The target was a TOG domain-containing protein from Amniota.

Target sequence: GALGALGWVYAIREAATSNLRKLVERFGQDWAQGTIVPKVLAMATDPNYLHRMTTLFCINVLSEVCGQEITTKQMLPTVLRMAADAVANVRFNVAKSLQRIGPILDSRWGDVTPLWGQP

Starting minibinder sequence: DEEEEAEEVAKVIKKQIKEYIKRVDKIIKIIKKSKDLSEEEKDEEIRKAKKLKKFLKRYYRKGPEALQNFFLDLLLFLHNL

All structures and binding outcomes described here were computed, not measured.

The first candidate, D36E, was predicted to leave binding essentially unchanged. In a binder loop, Asp36 had rested against target Ala2, whereas the longer glutamate only grazed it. That contact apparently mattered little, and the starting design remained the incumbent.

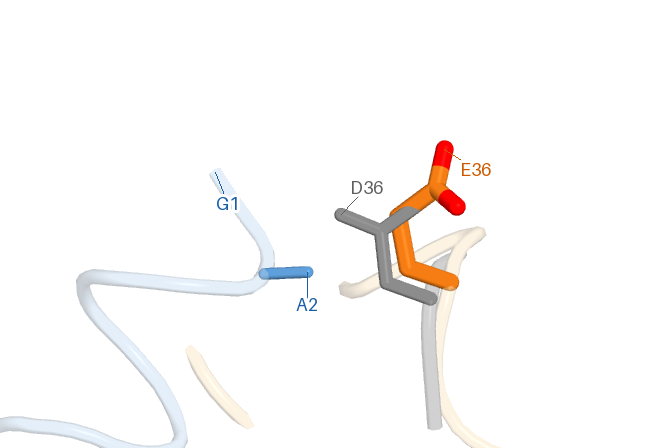
D36E beside target Gly1 and Ala2, with the old side chain in gray, the new one in orange and target residues in blue. Throughout, dashed lines are the polar contacts of just the one model drawn; the text follows the consensus of the predictions, so the two can differ.

I31L+A49L+L78F was expected to reduce affinity. In binder helix 1, position 31 gave up a faint contact with target Ala5 and Trp8. Leu49 in helix 2 still met target Trp8, and Phe78 in helix 3 added target Val9 to its contacts with Ile12 and Arg13. However, binder Ile27 lost target Ile12, and binder Leu37 lost target Ala5 and Leu6. The added bulk may have displaced neighboring groups, although no single change could be blamed.

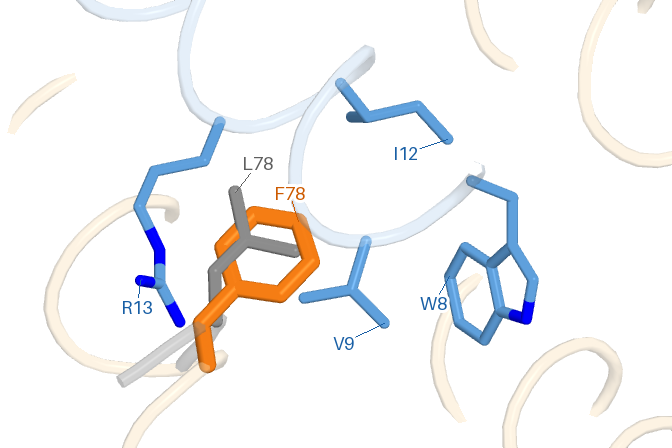
L78F with target Trp8, Val9, Ile12 and Arg13.

A49M alone was predicted to impair binding. Methionine lay against target Trp8 as alanine had, but binder Leu37 again left target Ala5 and Leu6, and binder Arg23 left target Ile12. This suggested that there was little room for a long side chain beside the indole ring, even a hydrophobic one.

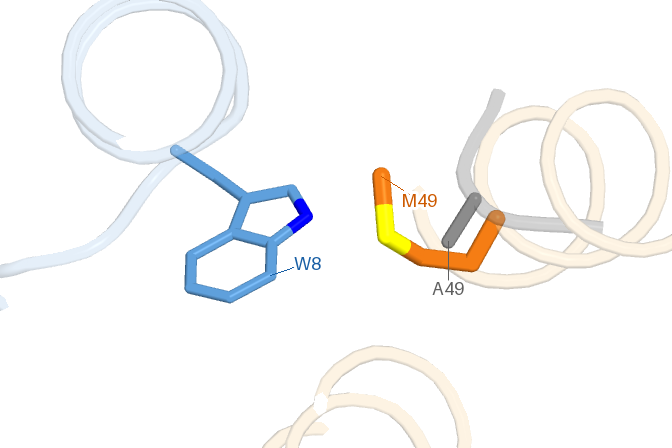
A49M beside target Trp8.

E8Y+V9R+L75D was inferior by the score. In binder helix 1, Tyr8 kept target Phe27 and added a hydrogen bond to target Arg26, while Arg9 retained valine's contacts with target Phe27 and Trp31. In helix 3, Asp75 traded leucine's packing against target Ala16 and Phe57 for a salt bridge to Arg13 and a hydrogen bond to Thr54. Stripping water from charged groups is costly, and the new polar bonds may not have repaid that cost.

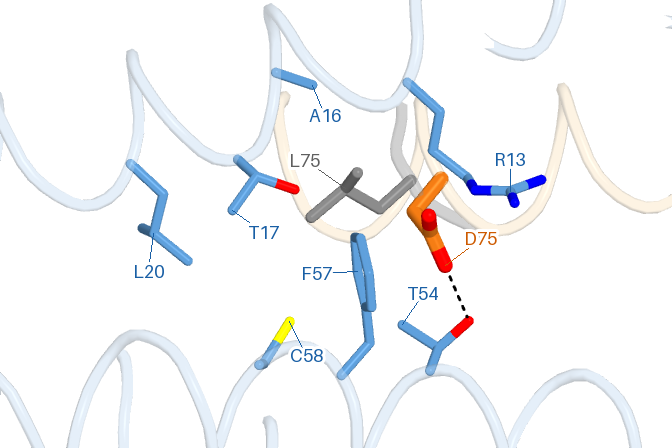
L75D among target Arg13, Ala16, Thr54, Phe57 and nearby residues.

V9L+V12E+E45D was predicted to be damaging. Binder Leu9 reached target Leu23 as well as Phe27 and Trp31, while Glu12 exchanged valine's contact with target Phe27 for a salt bridge to Arg26. In helix 2, the shorter Asp45 lost glutamate's hydrogen bond to target Trp8 and its contact with Leu6. Binder Glu5 and Glu8 also slipped off their aromatic partners, so the losses plausibly outweighed the new ion pair.

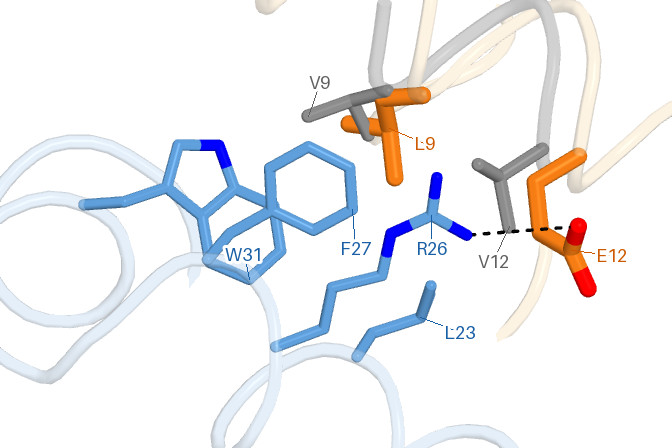
V9L+V12E with target Leu23, Arg26, Phe27 and Trp31.

A49D was expected to reduce affinity sharply. Aspartate scarcely reached target Trp8, which alanine had met directly, and binder Arg23 and Ile27 both lost target Ile12. A carboxylate probably suited this close, nonpolar site poorly. The starting design was still the incumbent.

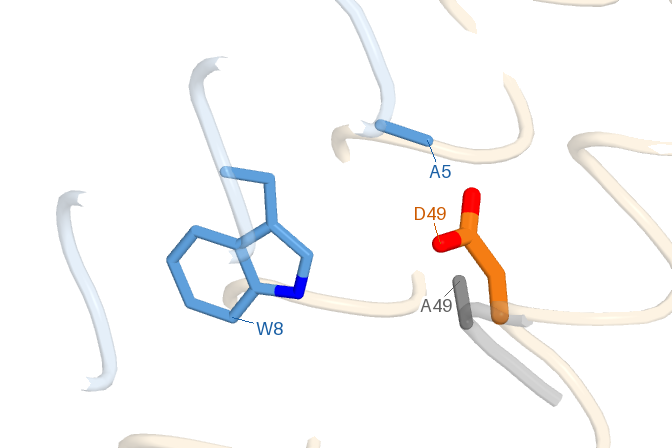
A49D near target Ala5 and Trp8.

H79R was predicted to improve binding. Histidine, in binder helix 3, had only brushed target Leu50 and Thr54. Arginine laid its side chain against Leu50 and hydrogen-bonded to Thr54. Its greater reach apparently outweighed any repulsion from nearby target Arg13, and this candidate became the incumbent.

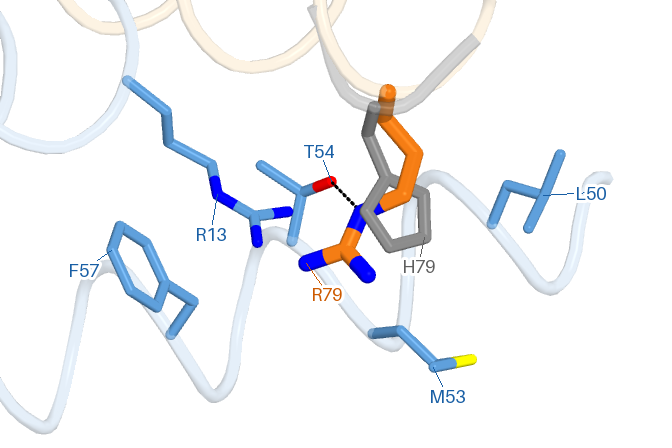
H79R with target Arg13, Leu50, Met53, Thr54 and Phe57.

E8L+L78M+L81K was predicted to be neutral relative to the new incumbent. Binder Leu8 kept target Phe27, Met78 added target Val9 to its existing contacts, and the C-terminal Lys81 shifted from target Trp8 to Val9. Binder Arg79 lost its hydrogen bond to target Thr54. Small gains and losses may have canceled, and the changes were not kept.

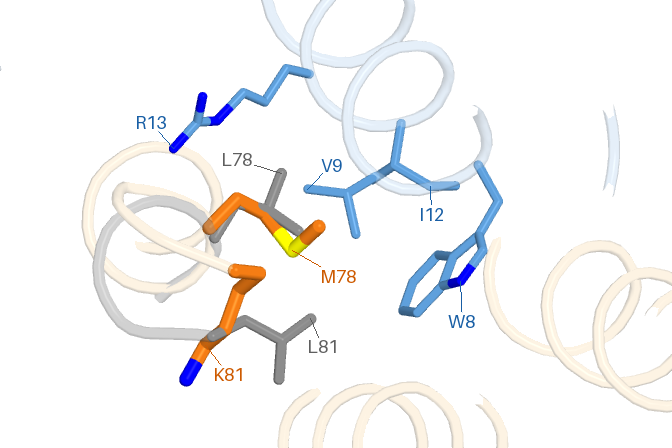
L78M+L81K with target Trp8, Val9, Ile12 and Arg13.

Y20F+A49Q+L78Y was predicted to impair binding severely. Without its hydroxyl, position 20 in binder helix 1 still met target Ile12 and Ala15 but lost hydrogen bonds to Asn19 and the backbone of Ala15 and Ala16. Gln49 left target Trp8, and binder Glu45 and Lys48 lost that ring too. Tyr78 gained a hydrogen bond to the backbone of target Val9. Either the missing hydroxyl or the disruption around Trp8 could have contributed heavily.

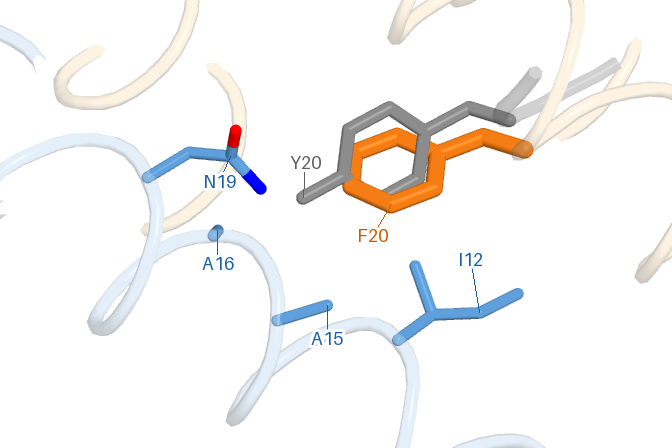
Y20F with target Ile12, Ala15, Ala16 and Asn19.

L81Q was predicted to be tolerated, without benefit. Leucine at the binder's end had touched target Trp8, whereas glutamine found no lasting partner. This terminal contact therefore seemed dispensable, and the incumbent stood.

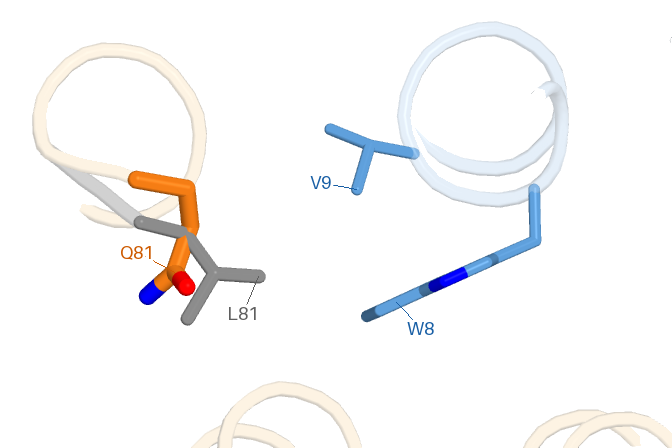
L81Q near target Trp8 and Val9.

A49S was expected to leave affinity about the same and was not adopted. Serine preserved alanine's contact with target Trp8. Set beside the methionine and aspartate results, this suggested that binder position 49 needed a small side chain and could accept modest polarity.

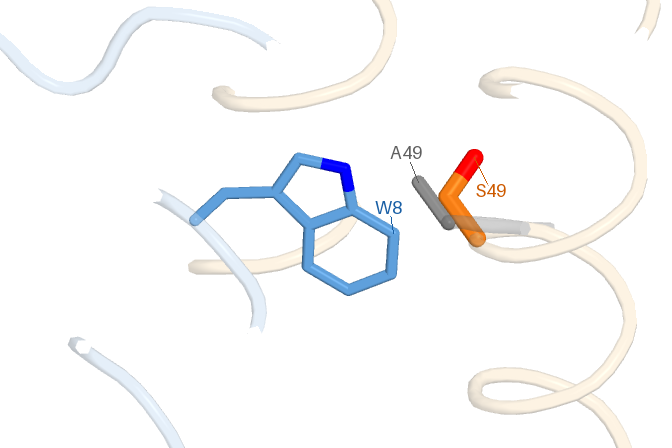
A49S beside target Trp8.

L37R+L75M+L78Y was markedly inferior by the score. In the binder loop, Arg37 replaced leucine's packing against target Ala5 and Leu6 with glancing contacts. Met75 added target Leu20, and Tyr78 hydrogen-bonded to target Arg13 but lost Ile12. Binder Tyr20, Arg23 and Ile27 also lost target Ile12, although Leu52 gained it. Poorer enclosure of that hydrophobic side chain was one possible explanation.

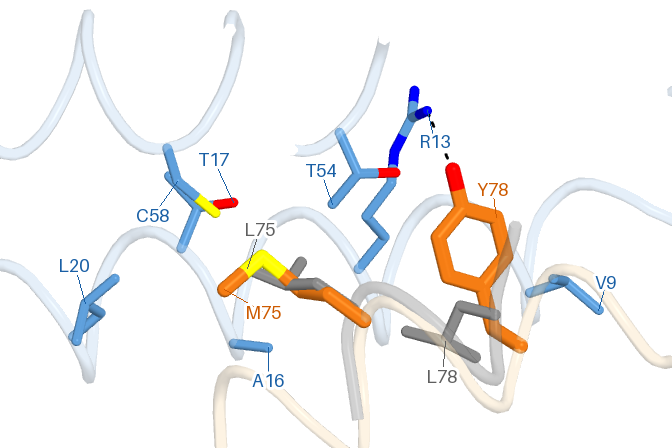
L75M+L78Y with target Val9, Arg13, Ala16, Leu20 and neighboring residues.

S34V had no appreciable predicted effect. Serine, in the same binder loop, had just skimmed target Ala5, and valine made no consistent contact. Extra hydrophobicity apparently offered nothing without a surface to cover, and the change was dropped.

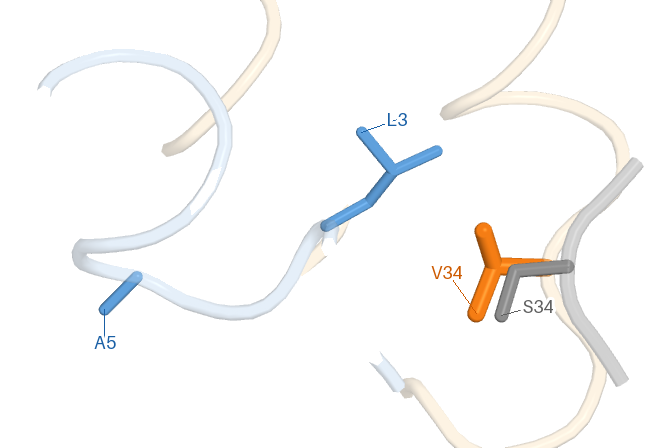
S34V near target Leu3 and Ala5.

E5Y was about level with the incumbent by the score and was not retained. Near the start of binder helix 1, tyrosine leaned on target Trp31 as glutamate had. Pairing two aromatic rings thus brought no evident advantage at this edge.

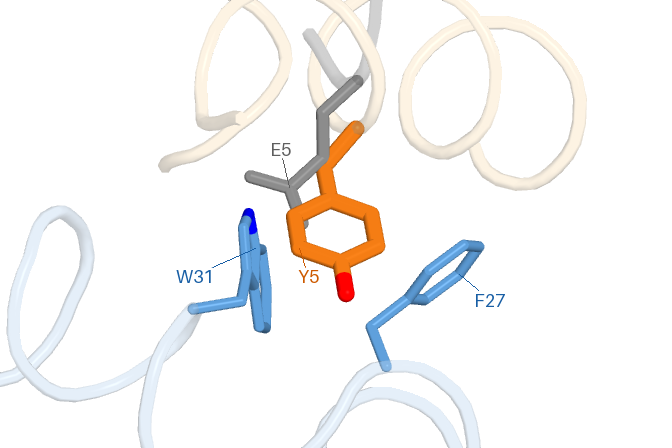
E5Y with target Phe27 and Trp31.

L72Y+L78Y+R79W, all in binder helix 3, was expected to reduce affinity. Leu72 had nestled among target Ile36, Lys39, Val40 and Cys58. Tyrosine lost Ile36 and Cys58, reaching instead to Met43 and Thr54 and hydrogen-bonding to His51. Tyr78 again lacked contact with target Ile12, while Trp79 kept target Leu50 and the Thr54 hydrogen bond and added Met53. The ring at 72 may have fitted the pocket poorly, but Tyr78, present only in losing combinations, was also suspect.

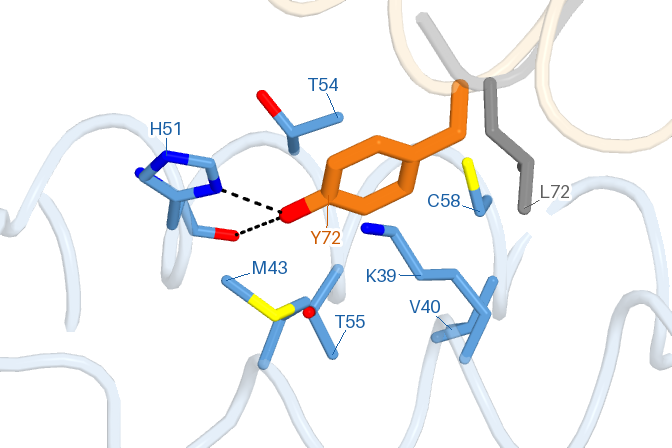
L72Y among target Lys39, Val40, Met43, His51, Thr54, Cys58 and a neighboring residue.

L37Y was predicted to be tolerated but gave no gain. Tyrosine exchanged leucine's contacts with target Ala5 and Leu6 for one with Leu3. The binder loop seemed able to use either nonpolar patch, and the incumbent still carried only H79R.

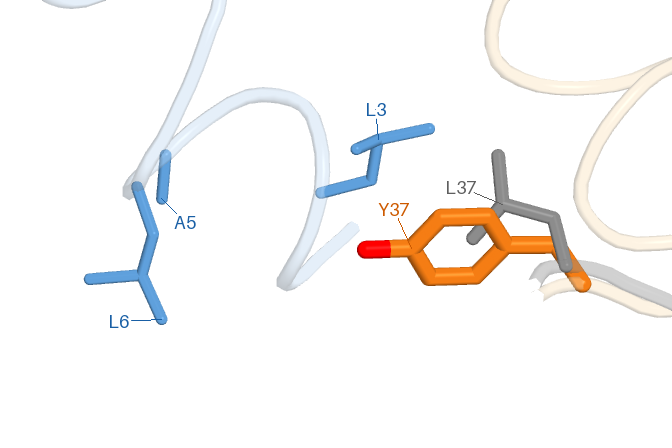
L37Y with target Leu3, Ala5 and Leu6.

L72I+L75F+N80Q, also in binder helix 3, was predicted to improve binding and became the incumbent. Ile72 kept all of leucine's partners and added target Met43. Phe75 retained target Ala16 and Phe57 while extending to Arg13, Thr17 and Cys58. Gln80 hydrogen-bonded to target His51, which asparagine had scarcely reached. Fuller packing and the new bond probably outweighed the loss of binder Tyr20's packing against target Ile12 and Ala15, although the three changes were never tested separately.

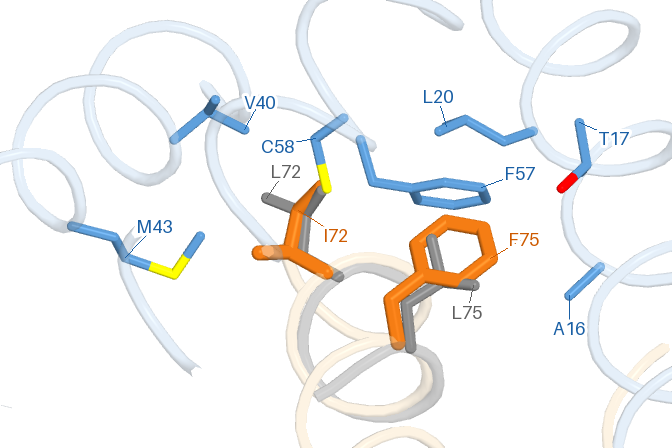
L72I+L75F with target Ala16, Thr17, Leu20, Val40, Met43, Phe57 and Cys58.

The best design overall carried L72I+L75F+H79R+N80Q. It was far superior to the starting design by the score, and its interface was predicted with confidence.

Final sequence: DEEEEAEEVAKVIKKQIKEYIKRVDKIIKIIKKSKDLSEEEKDEEIRKAKKLKKFLKRYYRKGPEALQNFFIDLFLFLRQL

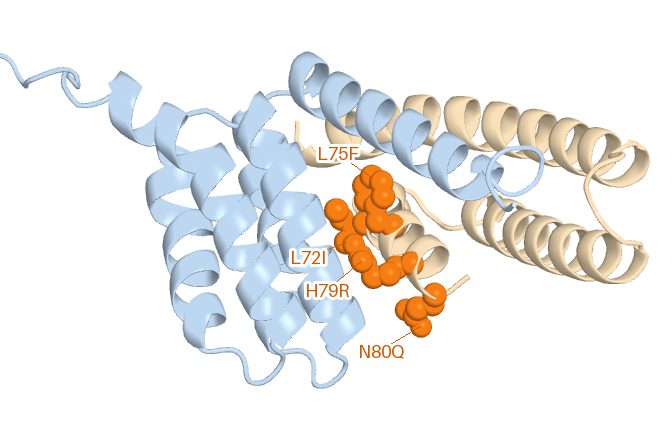
The final complex, with the target in pale blue, the binder in pale orange and the side chains that differ from the start as orange spheres.

The predictions favored a binder whose third helix filled the target's hydrophobic surface. Binder Phe71 covered target Ala16, Leu20 and Leu23, an aliphatic residue at 72 fitted among target Ile36, Val40, Met43 and Cys58, and phenylalanine at 75 spanned target Ala16 to Phe57. Alongside them, long polar side chains at 79 and 80 reached target Thr54 and His51, with H79R the only change predicted to help in isolation.

Elsewhere, the predictions favored keeping nonpolar binder residues at 9 and 12 against target Leu23 and Phe27, the Tyr20 hydroxyl bonded to target Asn19, and leucine or perhaps methionine at 78 against target Ile12. Target Trp8 was best served by alanine or serine at binder position 49, with Glu45 supplying a hydrogen bond. Binder positions 5, 34, 36, 37 and 81 each tolerated a substitution without gain. The clearest thing to avoid was bulk or charge at 49. On the weaker evidence of combined changes, the predictions also disfavored aromatic rings at 78, tyrosine at 72, and trading nonpolar packing at 12 or 75 for salt bridges.